# Reshaping a minibinder against a bacterial SGNH esterase domain

The surface in question belongs to an SGNH hydrolase-type esterase domain-containing protein from *Paraburkholderia phenoliruptrix*. It combines a largely nonpolar, helical stretch near the N terminus with neighbouring loops and helices that mix polar, charged and aromatic side chains.

Target sequence: MQSYFWDRTLAAILVGMTPMLHTTAEAHTAHYLERVKSFEMDKGIYDVAMVGDSLTEGGKWALLFPRVTIANRGISGDTIDGVLHRTETIRSTGAKQIFLMIGVNDVLSGGLSAADIIPSYELMIDSLRATGAQVFVESTLYTDYAGRERVNAQIAVLNHVLADFCRARNVVFIDVNSVLSVGERLREDVTVDHLHLNALGYSLWAAKIRPLLATTDP

Starting binder, 94 residues: GREFTEEDIEILEDFAKLLVKYYKKWLANDGEDFEIDDDDFDDEKLDRVADIFSDPEDQELAAKIVKYMKAGEFKKMFKYMIDEVGPDFLLFFA

Predicted complex (target, then binder):
């Protein structure tokens, strides 16, 4: 049963949105390529790289962490496979620390289970460690939209396995859901649309990771 | 069966592009309304979006979204869309 199909009114909107779905997919691919190109042209050397999807891209990291230089390597819509195809753009930052949050789009896209994506996630962690940076793995964030239970159950399984994997490899795992969620649900007061964070959400995320940032001279 | 004309598809594509543009701006504005640029859209084209649908309930839904958009009431517009269409539309903008 297709649980996201609704009454007749909503079904007609979905039919009218068919051209929008195609246009949106093309826009995501173009954005990925534009962001990668900009990263390749960036000759800056940074203390820290933030790697991830739209949650990372949307972070105003320089304002949140004014004492360190940060390469924003987030790309809206990105997945684990997308990160795997751009690791050189992360290595080239020279960053000694990498903070990684990714996975929500993998679970949302096509209904992938945690089991489907865990091997690629582990490969991605190893690939990022191969840059020579210390990798900090952040828990994949829960959502707060209606019908969220199936998606959030997969996110919970993913985070459990990632925590164990990181422990076994002496990789730091950061449970950001401890400050952004209640149970297996994103807090309503930290989001604008049940998925993306507002300013409060970013401040809580920043406070969670701030003690782990290597300081540089002011 | 009922089919959309090439003009209907063009109108819906332009509408979709506006929705994506305004969604991104709304997120960047911390989920608050922002001032519309009068040059962003063609009022006549937007007024025709609802007419593309044959079901009166679908026409009313589309007309309400267009009304919010023209008024710059983006918080109401996107909340209405999430509530009425459901969270799966978020996949189109993520």
């Amino acid at each position: 049963m297709q649980s996201y199909f609704w009454d007749r009114t909503l079904a007609a909107i979905l039919v009218g949105m068919t051209p929008m779905l195609h246009t949106t997919a093309e826009a995501h691919t173009a954005h990925y390529l534009e962001r990668v190109k900009s990263f390749e042209m960036d000759k800056g050397i940074y203390d820290v790289a933030m790697v991830g999807d739209s949650l990372t891209e949307g972070g105003k990291w320089a304002l949140l962490f004014p004492r360190v230089t940060i390469a924003n390597r987030g790309i809206s819509g990105d997945t684990i496979d997308g990160v795997l195809h751009r690791t050189e753009t992360i290595r080239s930052t020279g960053a000694k620390q990498i903070f990684l949050m990714i996975g929500v789009n993998d679970v949302l896209s096509g209904g992938l289970s945690a089991a489907d994506i865990i091997p690629s996630y582990e490969l991605m962690i190893d690939s990022l460690r191969a840059t020579g940076a210390q990798v900090f793995v952040e828990s994949t964030l829960y959502t707060d939209y209606a019908g969220r239970e199936r998606v959030n159950a997969q996110i919970a399984v993913l985070n459990h396995v990632l925590a164990d994997f990181c422990r076994a490899r002496n990789v730091v795992f950061i449970d950001v859901n401890s400050v952004l969620s209640v149970g297996e649900r994103l807090r309503e007061d930290v989001t604008v649309d049940h998925l993306h964070l507002n300013a409060l959400g970013y401040s809580l995320w920043a406070a969670k990771i701030r003690p782990l940032l290597a300081t540089t001279d002011p | 069966g009922r089919e959309f004309t090439e003009e209907d598809i063009e109108i819906l594509e332009d509408f979709a592009k506006l929705l994506v543009k305004y969604y991104k701006k709304w997120l960047a504005n911390d989920g608050e309304d922002f001032e519309i640029d009068d040059d962003d859209f063609d009022d006549e084209k937007l007024d025709r979006v609802a007419d593309i649908f044959s079901d009166p309930e679908d026409q009313e839904l589309a007309a309400k979204i267009v009304k919010y958009m023209k008024a710059g009431e983006f918080k109401k517009m996107f909340k209405y869309m999430i509530d009425e269409v459901g969270p799966d539309f978020l996949l189109f903008f993520a």

All structures and binding effects here are computed, not measured. The starting design has no reliably modelled binding position. It serves as the first lead, and each mutant is made from, and compared with, the current lead.

## 1. Val85→Met + Leu90→Tyr

Val85 lies in the binder's fourth helix and Leu90 in its fifth, and neither has assignable contacts. The pair brings a large predicted gain, and both substitutions are carried forward.

The binder now settles into place. Met85 rests on the target's Leu10 and Ala11, while Tyr90 lies against Leu108, Tyr145 and Leu195 and hydrogen-bonds to the Asp193 backbone. A flexible nonpolar chain and a hydroxyl-bearing ring plausibly suit these patches, though their shares of the gain cannot be separated.

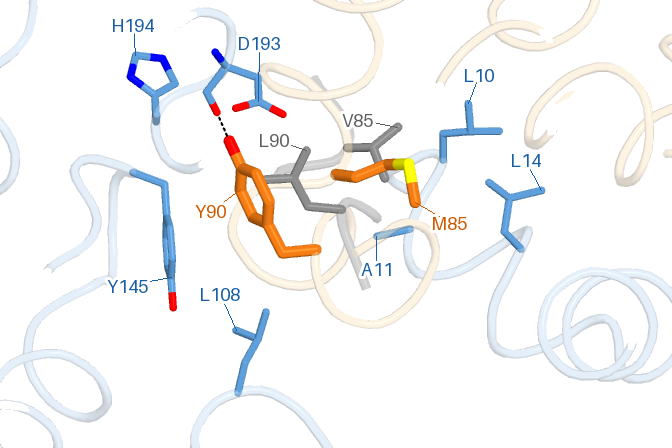
Binder substitutions Val85→Met and Leu90→Tyr near target Leu10, Ala11, Leu108, Tyr145 and Asp193, with old side chains gray, new ones orange and target residues blue. Throughout, dashed lines are the polar contacts of just the one model drawn; only those that persist from model to model count as bonds in the text.

## 2. Leu12→Phe + Lys24→Glu

In the binder's first helix, Leu12 touches target Met17, and Lys24 grazes Ala27 and His31. Predicted binding is essentially unchanged, and the lead stays.

Phe12 spreads over target Gly16, Met17, Pro19 and Met20, but Glu24 finds no lasting partner, and binder Val20 and Met85 each lose some packing. Gains and losses may cancel.

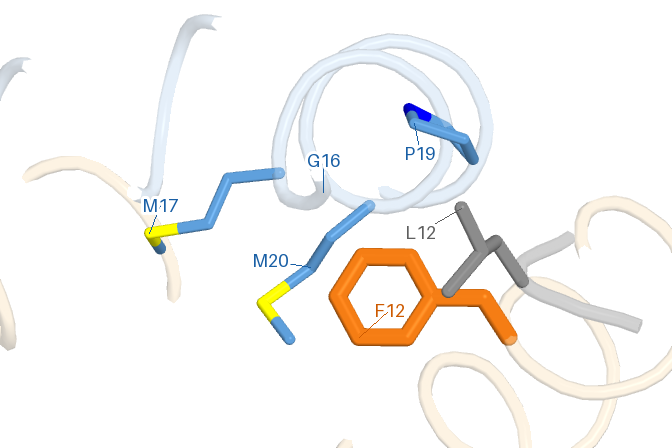
Leu12→Phe beside target Gly16, Met17, Pro19 and Met20.

## 3. Trp26→Tyr + Met85→Val

Trp26, in the first helix, covers target Val192 and Asp193, and Met85 meets Leu10 and Ala11. This mutant ranks lower and is dropped.

Tyr26 only brushes Val192, and Val85 keeps Leu10 but not Ala11. Both side chains are smaller, so thinner packing is a likely cause, at either site or both.

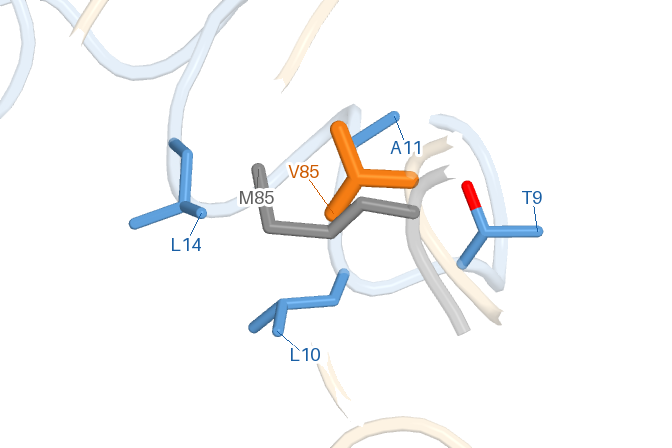
Met85→Val beside target Leu10 and Ala11.

## 4. Leu27→Ser + Leu61→Glu

Binder Leu27 sits against target Val192 and His196, while Leu61, in the third helix, contacts Ile13. The result is a large predicted loss, so neither substitution is kept.

The model can no longer place the binder with confidence. Putting a carboxylate against isoleucine could be costly, but this pair alone cannot assign the blame.

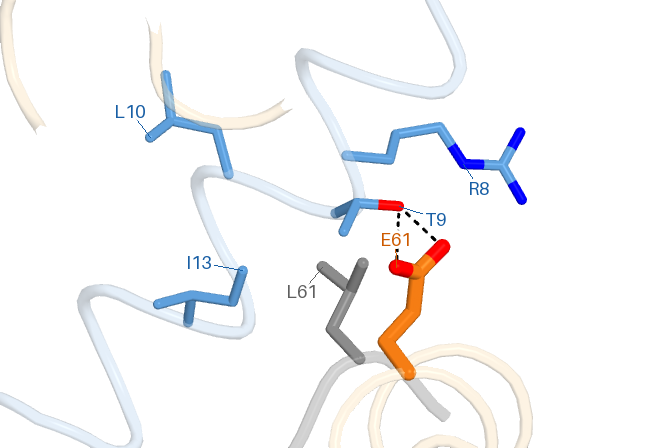
Leu61→Glu near target Thr9, Leu10 and Ile13.

## 5. Leu27→Arg + Pro87→Phe

Leu27, on target Val192 and His196, now changes alongside Pro87, which touches Tyr145 from the binder's fifth helix. The combination is expected to reduce affinity and is set aside.

Arg27 keeps both neighbours and adds a hydrogen bond to His196, while Phe87 lands on target Ala11 and Leu14. The binder shifts, gaining polar contacts elsewhere but pulling its first helix off target Pro19 and partly off Thr23. That lost packing may outweigh the new bonds.

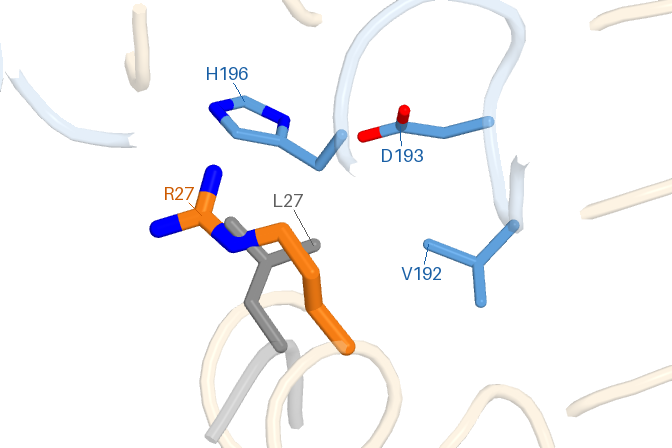
Leu27→Arg with target Val192, Asp193 and His196.

## 6. Tyr23→His + Ile65→Lys

From the first helix, Tyr23 hydrogen-bonds to target Asp193 and His196 and leans on the latter. Ile65, in the third, contacts Leu10. Predicted binding is sharply reduced, and the lead stands.

No dependable binding position remains. Histidine may be too short to replace the tyrosine's bonds, and lysine brings charge to a nonpolar contact. Either could be responsible.

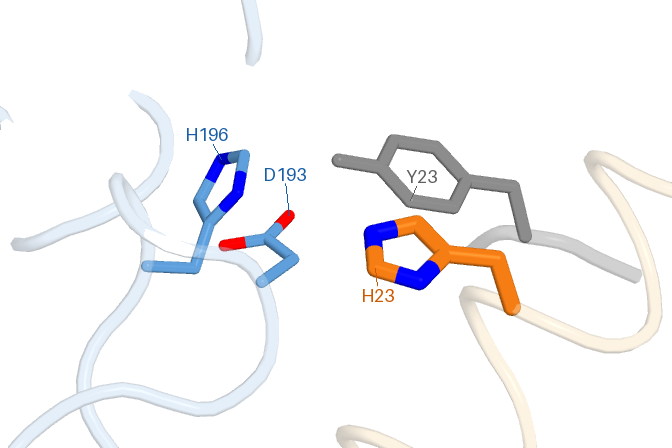
Tyr23→His, overlaid on the earlier design's pose, with target Asp193 and His196.

## 7. Glu84→Gly + Phe93→Ala

Glu84, in the fourth helix, skims target Thr9 and Leu10, and Phe93, in the fifth, touches Leu14. Trimming both is predicted to be harmless but brings no advantage, so the lead stays.

The binder shifts, with Gly84 just reaching target Trp6 and Ala93 holding no stable contact. Neither original side chain appears essential.

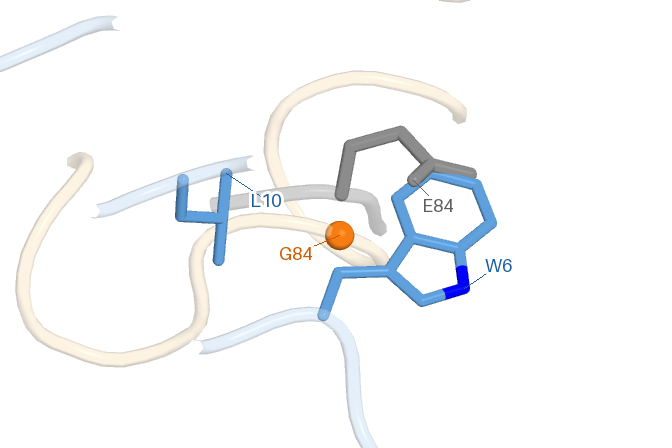
Glu84→Gly near target Trp6 and Leu10.

## 8. Met81→Ser

Met81, also in the fourth helix, lies against target Leu10. This substitution is predicted to be harmful and is discarded.

Ser81 makes no persistent contact, the binder moves, and its Met85 also slips off Leu10. A small polar group probably cannot supply the nonpolar cover that this leucine favors.

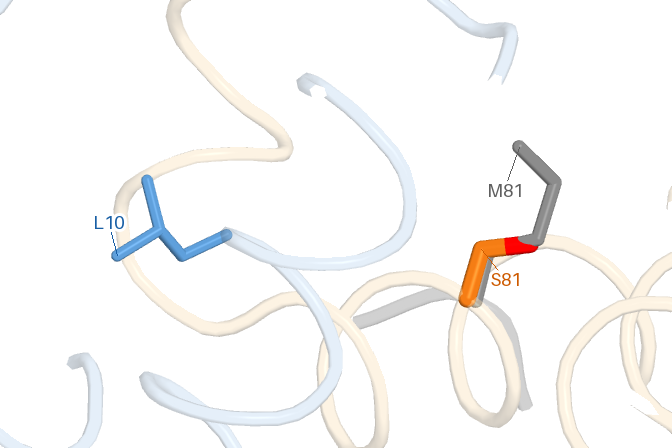
Met81→Ser beside target Leu10.

## 9. Lys24→Arg + Asp30→Trp

Lys24 lightly touches target Ala27 and His31. Asp30, in the loop after the first helix, contacts Asn198 and hydrogen-bonds to the Ala199 backbone. The mutant ranks higher and becomes the current lead.

Arg24 settles against His31. Trp30 spans target Lys60, Leu64, Asn198, Ala199 and Tyr202 and hydrogen-bonds to the Gly58 backbone, while binder Leu27 releases Val192. An indole offers both a broad face and a donor, which seems to suit this patch, although Arg24 may share the credit.

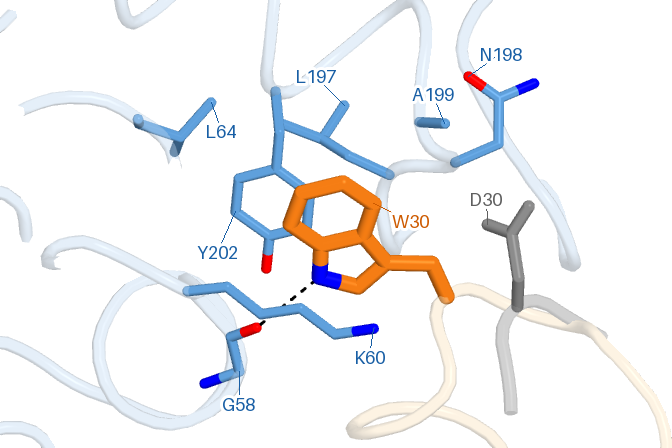
Asp30→Trp among target Gly58, Lys60, Leu64, Asn198, Ala199 and Tyr202.

## 10. Ala16→Ile

Ala16, midway along the first helix, touches target Met20. Predicted binding stays about the same, and alanine is retained.

Ile16 additionally reaches target Leu14 and Thr23. There seems to be room for the bulk, but the extra packing earns no clear reward.

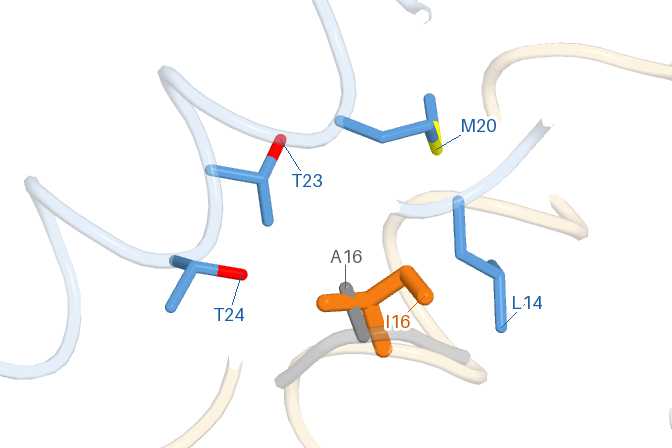
Ala16→Ile with target Leu14, Met20 and Thr23.

## 11. Glu57→Lys + Phe92→Arg

Glu57, in the third helix, is in marginal contact with target Arg8. Phe92, in the fifth, nestles against Leu14, Val15 and Leu21, and its backbone hydrogen-bonds to His28. The pair is predicted to be neutral and is not adopted.

Lys57 has no regular partner, and Arg92 only skirts target Val15 and Thr24. The binder shifts, trading contacts at target Thr23 for others at Ile13, Met17 and Asp193, which may offset the loss of the ring.

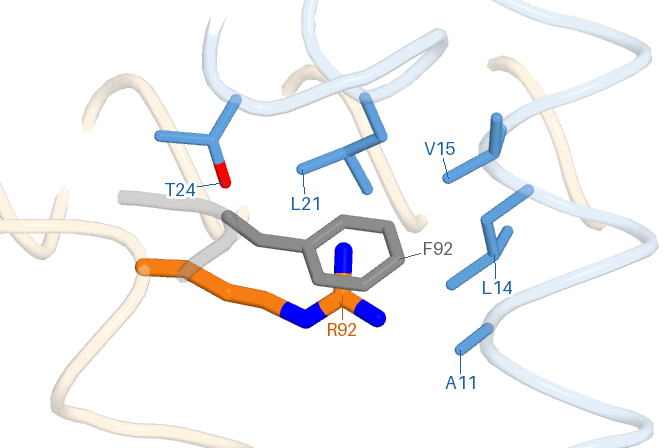
Phe92→Arg near target Leu14, Val15, Leu21 and Thr24.

## 12. Glu57→Leu

Glu57, at the fringe of target Arg8, now changes alone. The outcome is a predicted loss, and glutamate stays.

Leu57 picks up target Phe5, while binder Glu13 loses Thr23. Since lysine was tolerated in the previous pair, this edge position may simply prefer a polar residue, but the contacts do not settle it.

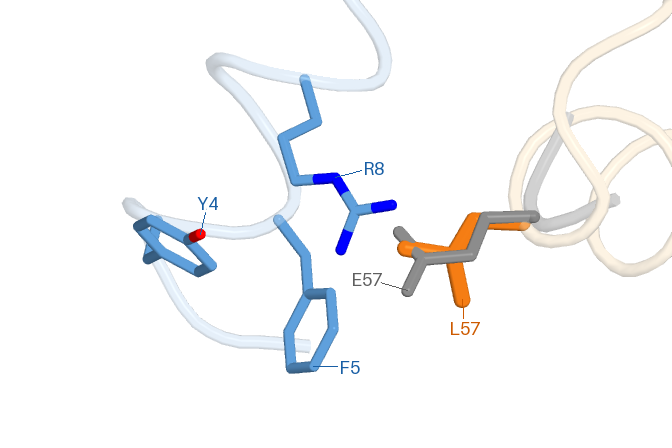
Glu57→Leu near target Phe5 and Arg8.

## 13. Leu27→Ser

In the current lead, Leu27 touches only target His196. Serine here is expected to enhance affinity, and it is carried forward.

Ser27 keeps that contact, and binder Tyr23 now packs against target Asp193. A smaller neighbour may let the tyrosine sit closer. This points to Leu61→Glu as the trouble in mutant 4, although that earlier background lacked Arg24 and Trp30.

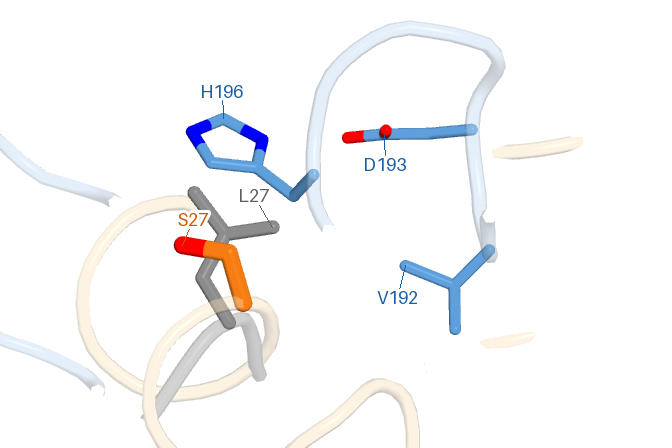
Leu27→Ser with target Val192, Asp193 and His196.

## 14. Phe92→Tyr

Phe92 now lies among target Leu14, Val15, Met20 and Leu21, its backbone hydrogen-bonded to Thr24. Adding the hydroxyl is predicted to be harmful, so phenylalanine remains.

Tyr92 bonds to the Val15 backbone and keeps Val15 and Leu21, but gives up the rest. The hydroxyl may draw the ring out of position. Lost packing is an incomplete explanation, however, because arginine was tolerated in mutant 11, with a second substitution and a shifted binder.

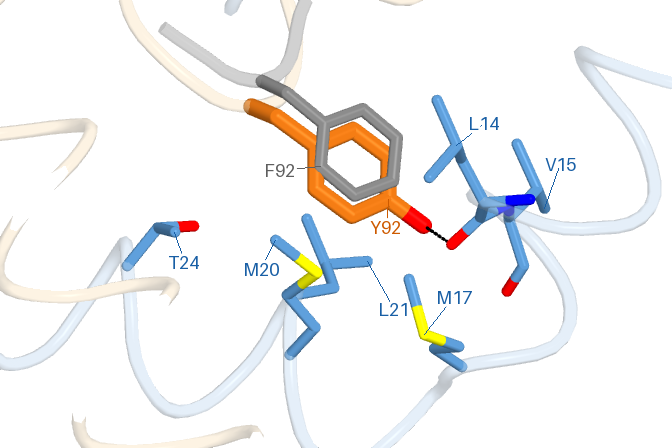
Phe92→Tyr among target Leu14, Val15, Met20, Leu21 and Thr24.

## 15. Glu84→Met

Glu84 has no consistent target contact in the current lead. With methionine, predicted binding is effectively unchanged, and the lead stays.

Met84 reaches target Leu10 to no evident benefit. Taken with the earlier glycine, this suggests a permissive position.

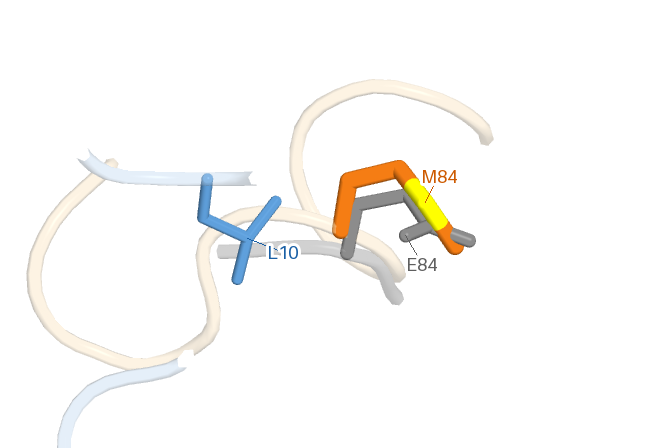
Glu84→Met beside target Leu10.

## What this target wants from a binder

The best design is mutant 13, carrying Lys24→Arg + Leu27→Ser + Asp30→Trp + Val85→Met + Leu90→Tyr. It ranks far above the start, and its interface is modelled with confidence.

Final sequence: GREFTEEDIEILEDFAKLLVKYYRKWSANWGEDFEIDDDDFDDEKLDRVADIFSDPEDQELAAKIVKYMKAGEFKKMFKYMIDEMGPDFYLFFA

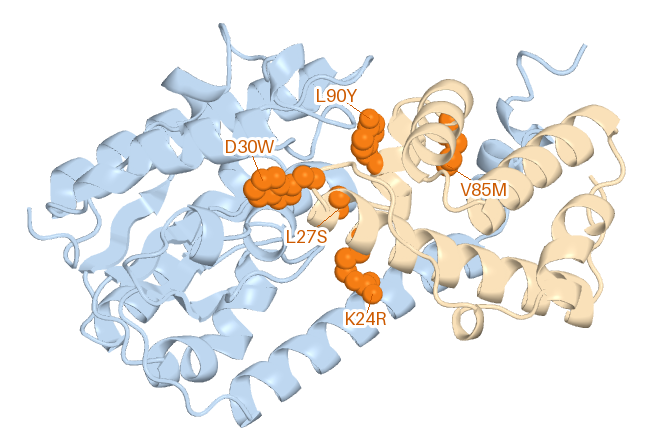
The final complex, with the target pale blue, the binder pale orange and side chains that differ from the start as orange spheres.

The predictions favor nonpolar cover for the target's N-terminal stretch, with binder Leu61, Ile65 and Met85 around Leu10 and Ala11, and Phe92 on Leu14, Val15, Met20 and Leu21. Methionine also beats serine at binder position 81.

Around target residues 192–202, they favor aromatics: binder Tyr23 bonding to Asp193 and His196, Trp26 over Val192, Tyr90 between Tyr145 and Leu195, and Trp30 reaching from Tyr202 to the Gly58 backbone. Nearby, they favor a small serine at binder position 27 and an arginine at 24 facing target His31. Apart from serine, these latter preferences rest on paired substitutions.

The models argue against leucine at binder position 57, tyrosine at 92 and, less certainly, charge at 61 or 65 and smaller side chains at 23, 26 or 85. Extra nonpolar contact at 16 or 84 brings no predicted gain.